Biochemist: What is the target, and where is its site?

Structural biologist: It is a tail fiber domain-containing protein from Staphylococcus agnetis, possibly just one domain. The site is largely helical, mixing hydrophobic and charged side chains. All structures and binding effects we discuss are computed, not measured.

Biochemist: The target sequence is: SQGIWTSSEKYKENIVEWNDNVLQKIKDTKLYEYDLISEKDTPNQRRHHGVIIERQTPKEWVVEDGVDQYEMTTWSLKAIQELLVNMELMDKRIKELEGLDNE

Our starting nanobody, numbered sequentially rather than by an antibody scheme, is: QVQLVESGGGSVQAGGSLRLSCAASGVTSSNALLGWFRQAPGKQREFVAAILVSTGFPYYADSVKGRFTITRDNAKNTMYLQMDSLKPEDTAVYYCNAMMLVGGKKIPDYWGQGTQVTVSS

A model of the two together, with the target as the first chain:
């Protein structure tokens, strides 16, 4: 129960395919390296990598003072899918320009 | 259903400018490559410019770099080709083109009917 978010359609309604473009928003997102204030002067102090909600972070990821990691993960998958399709489009265009379609 | 309708063609003196438009209905996906080709009489059709819908990243043939600019207005589903410093060798029929993934497997080409651009010296 705890920490398990439902993915079954039985908990969802008004389901449509996600057709929005996320690739440009991902490209515009800023990633930071930082120290956590809570780790200062502790033996576990280390550098971290992440987003800062006040600095070039998609609002769709923001929940209060934090981020929705499931949303971020889903956006990353969407971006990868968009990149793969872009590669297919460019591959086809290259083949057309080189005259290799019939081979 | 994909439909591409070009406009903005015409006649202009060398050194002049024209802006072509392509209204693209049925191109609803962020997963499209839009572009322009041209064909002069007696010559092969040649690539002019393209733009990836997902990123807005443009591509140009060497012969038009620095003179032509491709852009897209997402709100109007319209692609533009701004043609500056036109030369007589730019005279051709210009075709709007779209490629997109259909049904998860196929990438058909869609073409407009073309618009004539004539550059006189």
């Amino acid at each position: 129960s705890q920490g398990i978010w439902t993915s079954s359609e039985k908990y969802k309604e008004n389901i449509v395919e996600w057709n929005d473009n996320v690739l440009q928003k991902i490209k515009d997102t800023k990633l930071y390296e930082y120290d956590l204030i809570s780790e200062k002067d502790t033996p576990n102090q280390r550098r971290h990598h992440g987003v800062i909600i006040e600095r070039q972070t998609p609002k769709e990821w923001v929940v209060e003072d934090g981020v929705d990691q499931y949303e971020m993960t889903t956006w990353s998958l969407k971006a990868i899918q968009e990149l793969l399709v872009n590669m297919e489009l460019m591959d086809k265009r290259i083949k057309e320009l080189e005259g290799l379609d019939n081979e | 259903q994909v439909q591409l309708v070009e406009s903005g063609g015409g006649s202009v003196q060398a050194g002049g400018s024209l802006r072509l438009s392509c209204a693209a209905s049925g191109v609803t996906s962020s997963n499209a490559l839009l572009g322009w080709f041209r064909q002069a009489p007696g010559k092969q059709r040649e690539f002019v410019a393209a733009i990836l819908v997902s990123t807005g990243f443009p591509y140009y043939a060497d012969s038009v770099k620095g003179r032509f600019t491709i852009t897209r207005d997402n709100a109007k589903n319209t692609m533009y080709l701004q043609m500056d410093s036109l030369k007589p060798e730019d005279t051709a029929v210009y075709y709007c083109n779209a490629m997109m993934l259909v049904g998860g497997k196929k990438i058909p080409d869609y073409w407009g009917q073309g618009t004539q651009v004539t550059v006189s010296s």

That is the baseline until a candidate beats it. How is binding affected by changing its tyrosine 59 to phenylalanine, isoleucine 107 to glutamate and aspartate 109 to asparagine?

Structural biologist: Negatively, by prediction, with no reliable pose. In the baseline, Tyr59 rests on target Met90, Ile107 lies against target Glu88, Leu89 and Lys92, and Asp109 forms salt bridges with target Lys92 and Arg93. Any of the replacements could be responsible.

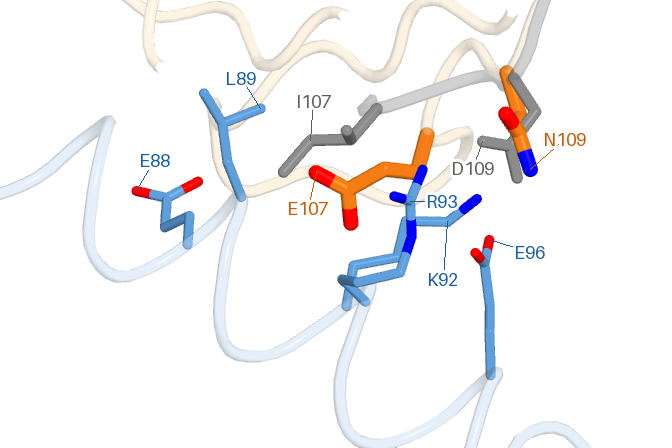
Isoleucine 107 to glutamate and aspartate 109 to asparagine are overlaid on the baseline pose, with old side chains gray, new ones orange and target residues, including Lys92 and Arg93, blue. The close-ups each come from a single predicted structure, whose polar contacts are dashed; the description keeps to bonds found in a majority of the models.

Biochemist: Is tyrosine 59 to arginine alone better, worse or a tie?

Structural biologist: Worse, with no dependable predicted pose. Target Met90 probably suits an aromatic ring better than a flexible, charged chain.

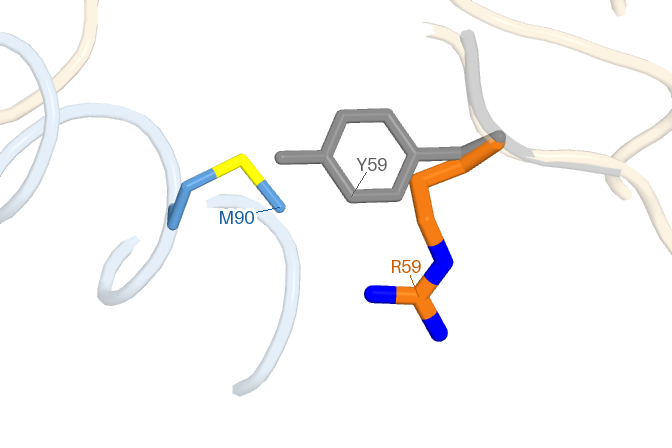
Tyrosine 59 to arginine is overlaid on the baseline pose near target Met90.

Biochemist: Is serine 54 to asparagine, in CDR2, tolerated without loss of affinity?

Structural biologist: Yes, and predicted affinity even improves. Asparagine keeps serine's hydrogen bond to target Asn86 and also reaches target Leu23, so its extra length may help. This becomes the baseline.

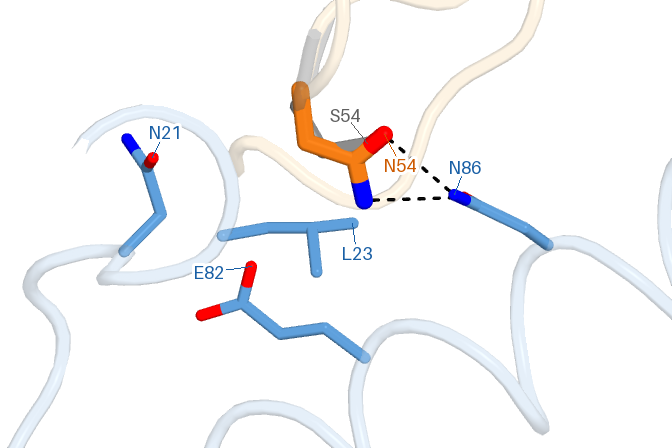
Serine 54 to asparagine appears with target Leu23 and Asn86.

Biochemist: What do you expect from serine 30 to phenylalanine, leucine 52 to phenylalanine and phenylalanine 57 to leucine?

Structural biologist: Likely comparable binding. Position 30 still touches target Asn21, and Leu57 only grazes target Lys27. Phe52 adds target Leu89 to leucine's contacts with Asn86 and Met90, but binder Leu33 loses Met90, so the packing may simply be redistributed.

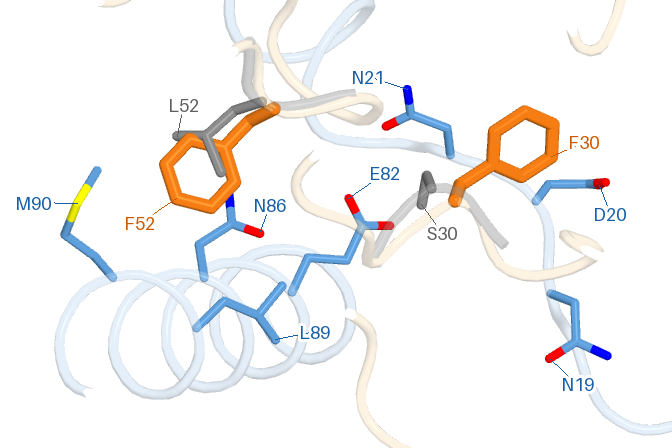
Leucine 52 and serine 30, each changed to phenylalanine, appear with target Asn21, Leu89 and Met90.

Biochemist: How does leucine 52 to glutamine affect binding?

Structural biologist: Very negatively in the prediction, which finds no trustworthy pose. Leucine sits against target Asn86 and Met90, and a polar amide there plausibly gives up needed hydrophobic packing.

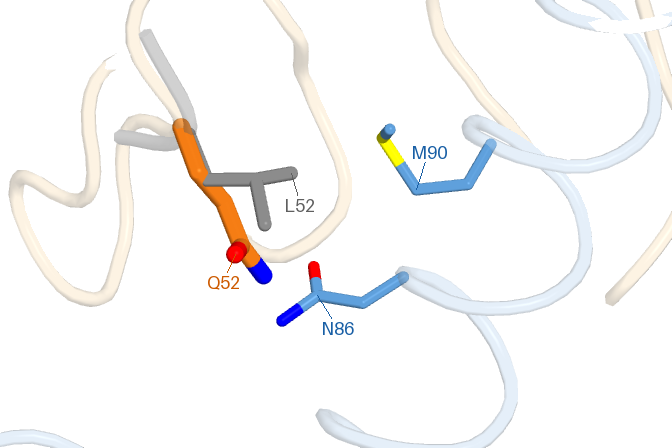
Leucine 52 to glutamine is overlaid on the baseline pose beside target Asn86 and Met90.

Biochemist: Better, worse or tie for asparagine 31 to lysine?

Structural biologist: A predicted tie. Either CDR1 side chain leans on target Val85. Binder Asp109 loses its salt bridge to target Arg93, without apparent cost.

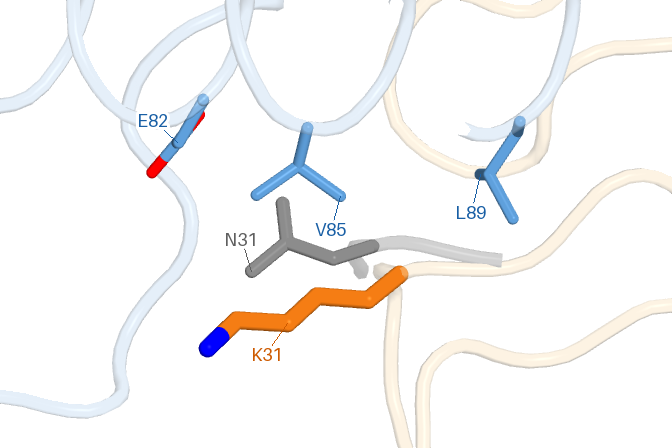
Asparagine 31 to lysine appears with target Glu82 and Val85.

Biochemist: Is leucine 101 to lysine, in CDR3, tolerated?

Structural biologist: Yes, with predicted affinity about unchanged. Lysine keeps the contact with target Val85 and adds a salt bridge to target Glu88, while binder Thr55 gains a backbone hydrogen bond to target Lys27. Exposed ion pairs often barely repay the water they displace, which may apply here.

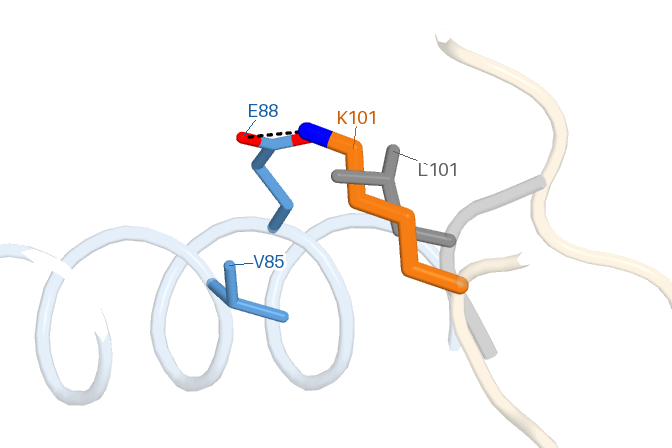
Leucine 101 to lysine appears with target Val85 and Glu88.

Biochemist: Give me the expected outcome of serine 30 to arginine, leucine 33 to glutamate, asparagine 54 to lysine and asparagine 97 to leucine.

Structural biologist: Likely severely impaired, with no credible pose. Glu33 puts charge where leucine meets target Leu89, Met90 and Arg93, and Leu97 cannot make asparagine's hydrogen bond to Arg93. Both are suspects, but neither is isolated.

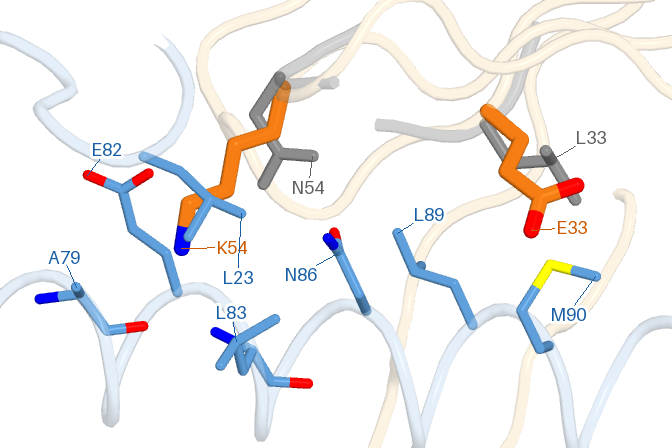
Leucine 33 to glutamate and asparagine 54 to lysine are overlaid on the baseline pose near target Asn86, Leu89 and Met90.

Biochemist: How is binding affected by leucine 34 to methionine, leucine 52 to phenylalanine, methionine 99 to leucine and valine 102 to isoleucine?

Structural biologist: It isn't, really, in the model. Positions 34 and 102 make no lasting target contact, and Phe52 keeps leucine's partners. Leu99 holds target Lys92 and Arg93 but lets go of Leu89.

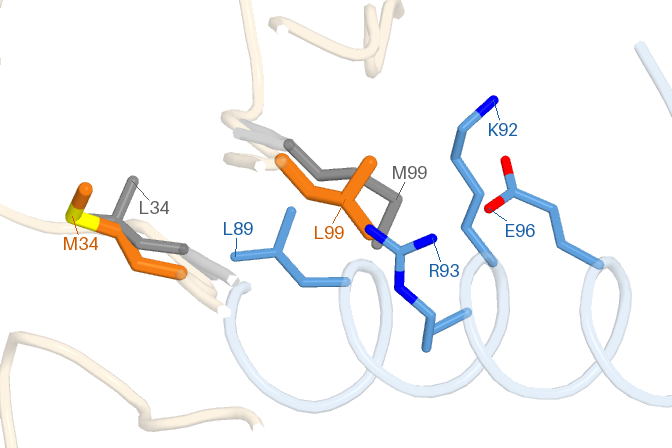
Methionine 99 to leucine and leucine 34 to methionine appear with target Leu89, Lys92 and Arg93.

Biochemist: How would you tag serine 30 to asparagine, leucine 52 to phenylalanine and methionine 99 to leucine?

Structural biologist: As a predicted tie. Asn30 adds a hydrogen bond to target Asn21, and both Phe52 and Leu99 touch target Leu89. Binder Asp109 loses its salt bridges, suggesting they are dispensable or offset here.

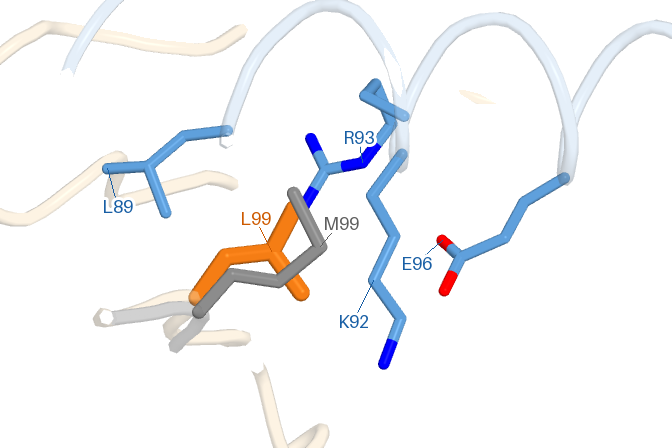
Methionine 99 to leucine appears with target Leu89, Lys92 and Arg93.

Biochemist: Does affinity survive alanine 32 to leucine, alanine 50 to isoleucine, tyrosine 59 to histidine and methionine 99 to serine?

Structural biologist: No, predicted affinity falls sharply and the pose is uncertain. The alanines skim target Leu89 and Arg93, so larger residues might crowd them, while Ser99 is probably too short to replace methionine's packing. I cannot apportion the blame.

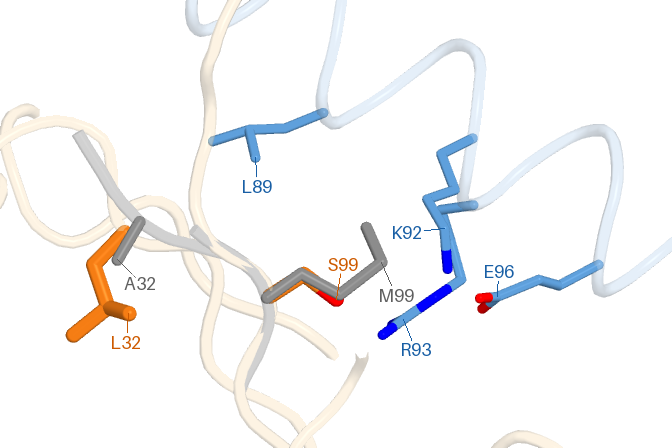
Methionine 99 to serine and alanine 32 to leucine are overlaid on the baseline pose near target Leu89 and Lys92.

Biochemist: What is the expected outcome of glycine 56 to aspartate?

Structural biologist: Likely comparable to the baseline. Glycine has no persistent target contact and aspartate merely brushes target Gln24, so the side chain seems peripheral.

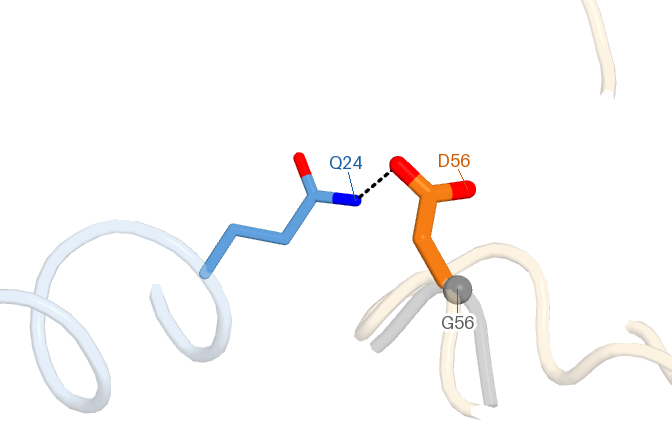
Glycine 56 to aspartate appears with target Gln24.

Biochemist: How does binding respond to serine 30 to asparagine, asparagine 31 to aspartate, leucine 101 to histidine and isoleucine 107 to leucine?

Structural biologist: Very negatively, by prediction, without a convincing pose. Positions 31 and 101 both normally touch target Val85. Asp31 might be repelled by nearby target Glu82, or Leu107 might fit target Leu89 and Lys92 less well than isoleucine; the cause is unresolved.

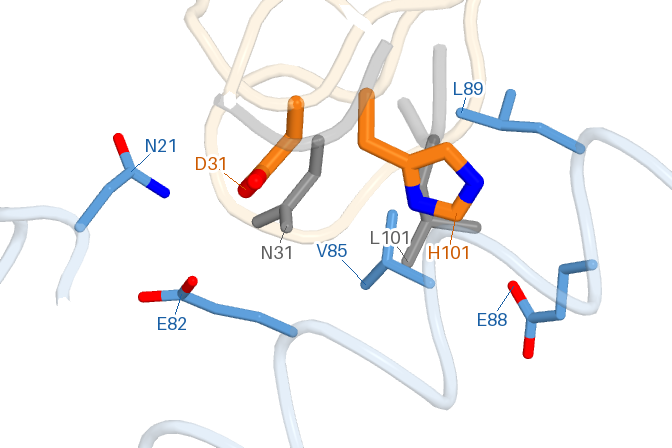
Asparagine 31 to aspartate and leucine 101 to histidine appear with target Glu82, Val85 and Glu88.

Biochemist: Better, worse or tie for serine 30 to threonine, alanine 50 to isoleucine, threonine 55 to isoleucine and isoleucine 107 to glycine?

Structural biologist: Far worse in the model, with no settled pose. Gly107 removes the side chain lying across target Glu88, Leu89 and Lys92, and Ile50 may again crowd the interface. That leaves the effect of Ile55, where threonine touches target Leu23, unknown.

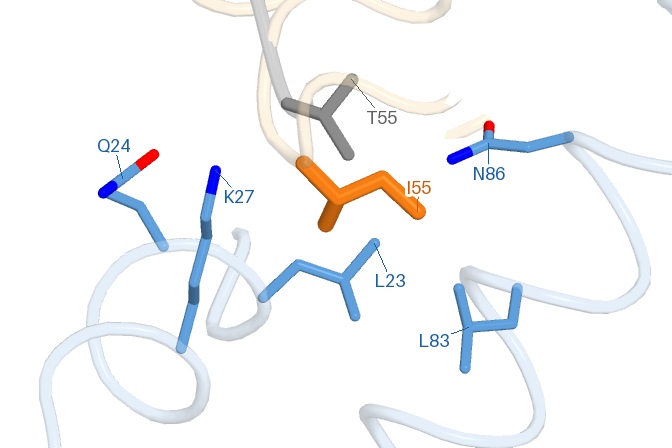
Threonine 55 to isoleucine appears with target Leu23, Gln24 and Lys27.

Biochemist: Are asparagine 31 to aspartate, leucine 33 to methionine, tyrosine 59 to phenylalanine and asparagine 97 to histidine tolerated?

Structural biologist: No, much predicted affinity is lost, along with any clear pose. The original residues touch target Val85, Leu89, Met90 and Arg93. Asp31 and Phe59 both recur from earlier losing candidates, but neither is examined alone.

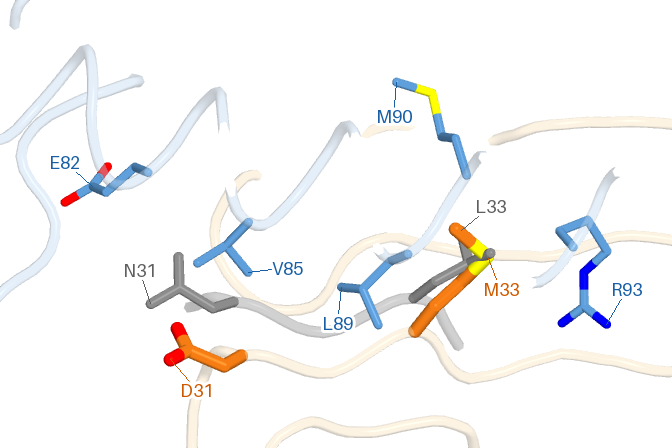
Leucine 33 to methionine and asparagine 31 to aspartate appear with target Val85, Leu89 and Met90.

Biochemist: What do you expect from leucine 33 to aspartate, leucine 52 to aspartate, asparagine 54 to threonine and asparagine 97 to serine?

Structural biologist: Likely greatly impaired binding, and no pose to trust. Carboxylates replace the leucines covering target Leu89 and Met90. Burying charge is costly, which would fit the glutamine result at 52, though the other replacements may contribute.

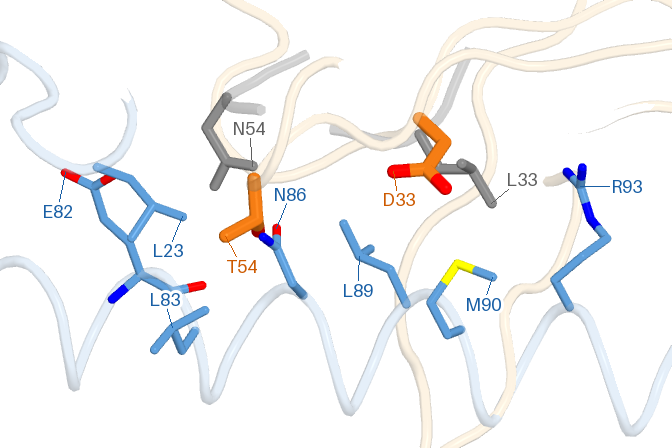
Asparagine 54 to threonine and leucine 33 to aspartate are overlaid on the baseline pose near target Asn86, Leu89 and Met90.

Biochemist: How is binding affected by asparagine 31 to lysine, leucine 52 to phenylalanine and threonine 55 to valine?

Structural biologist: Very positively, by prediction, so all three enter the baseline. Lys31 stays on target Val85, and Phe52 gains target Leu89 as binder Leu33 loses Met90. Valine, with a methyl in place of threonine's hydroxyl, extends from target Leu23 to Gln24 and Lys27, and the binder's Gly56 backbone now hydrogen-bonds to both. Since Lys31 and Phe52 appear earlier in ties, I suspect Val55 seats the loop better, but it may need its partners.

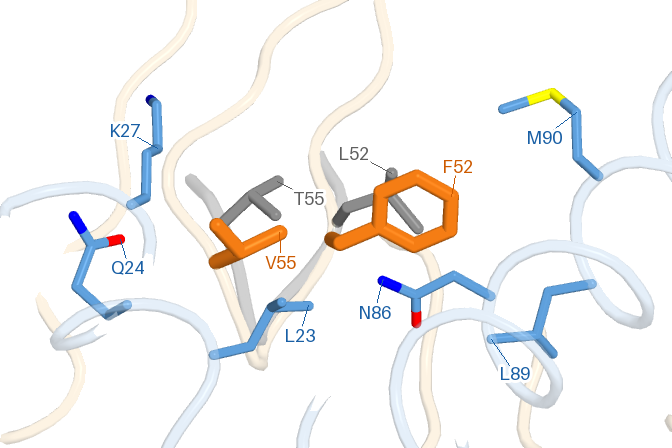
Threonine 55 to valine and leucine 52 to phenylalanine appear with target Leu23, Gln24, Lys27 and Leu89.

Biochemist: How would you tag serine 30 to arginine, glycine 56 to serine, phenylalanine 57 to tyrosine and asparagine 97 to lysine?

Structural biologist: Far worse, with no reliable predicted pose. Ser30's hydrogen bond to target Asn21 is at risk, and Lys97 brings positive charge to where asparagine bonds with target Arg93. Repulsion is plausible, though unproven.

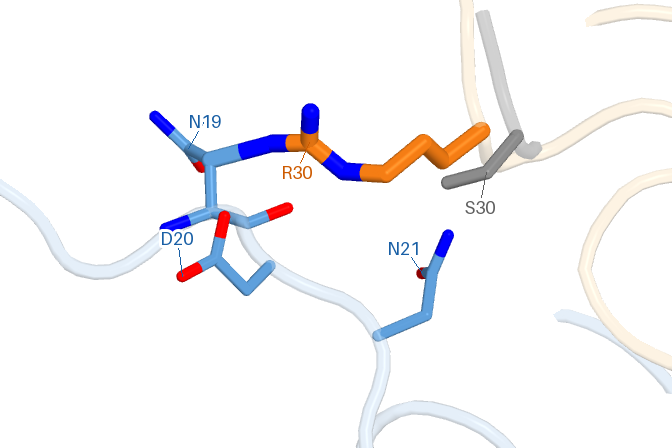
Serine 30 to arginine appears with target Asn19, Asp20 and Asn21.

Biochemist: Are glycine 56 to aspartate, methionine 99 to leucine, lysine 105 to serine and aspartate 109 to glutamine tolerated without loss of affinity?

Structural biologist: Yes, predicted affinity even improves, and all four are kept. Asp56 preserves the backbone bonds, Leu99 releases target Leu89, and Ser105 just grazes target Glu88. Asp109 in this baseline has no salt bridges and sits near the like-charged target Glu96, whereas neutral Gln109 hydrogen-bonds to Glu96 and Arg93. That relief may explain the gain, though it isn't isolated. Binder Leu101 also gains Glu88, while Ile107 loses a backbone bond to target Lys92.

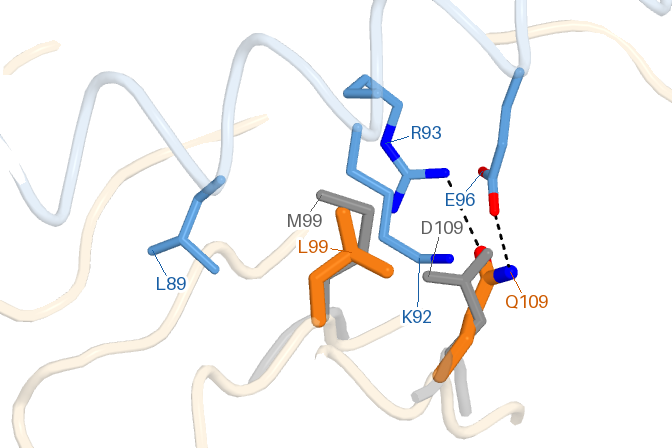
Methionine 99 to leucine and aspartate 109 to glutamine appear with target Lys92, Arg93 and Glu96.

Biochemist: Which design is best overall?

Structural biologist: That one, predicted to bind far better than the start, with moderate confidence in its interface. Its sequence is: QVQLVESGGGSVQAGGSLRLSCAASGVTSSKALLGWFRQAPGKQREFVAAIFVNVDFPYYADSVKGRFTITRDNAKNTMYLQMDSLKPEDTAVYYCNALMLVGGSKIPQYWGQGTQVTVSS

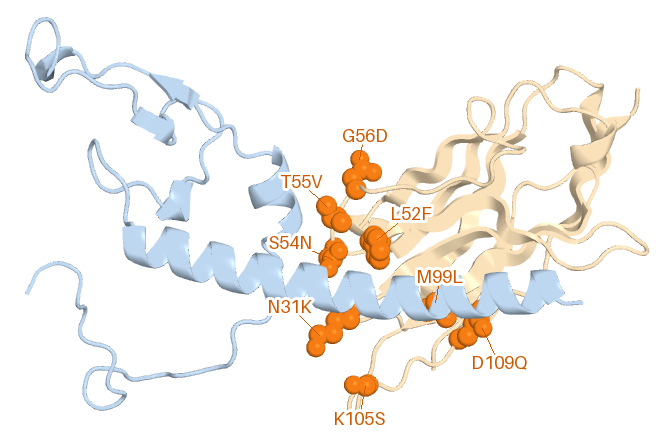
The final complex shows the target in pale blue, the binder in pale orange and side chains differing from the start as orange spheres.

Biochemist: So what does this target want from a binder?

Structural biologist: The predictions favor hydrophobic cover for target Leu89 and Met90, from binder Leu33, Phe52 and Tyr59, with leucine or methionine at 99 and Ile107 against target Lys92. Framework Phe37 and Phe47 continue that cover over target Arg93 and Leu97. In CDR2 they favor Asn54, bonding to target Asn86, and Val55 against target Leu23, Gln24 and Lys27. Neutral amides at binder 97 and 109 appear to suit target Arg93 and Glu96, while binder 30, 31 and 101 allow some variety.

The clearest things to avoid are glutamine at binder 52 and arginine at 59. On weaker evidence from combined replacements, the predictions also disfavor acids at 31, 33 or 52, bulk at 50, tiny residues at 99 or 107, and giving up Asn97.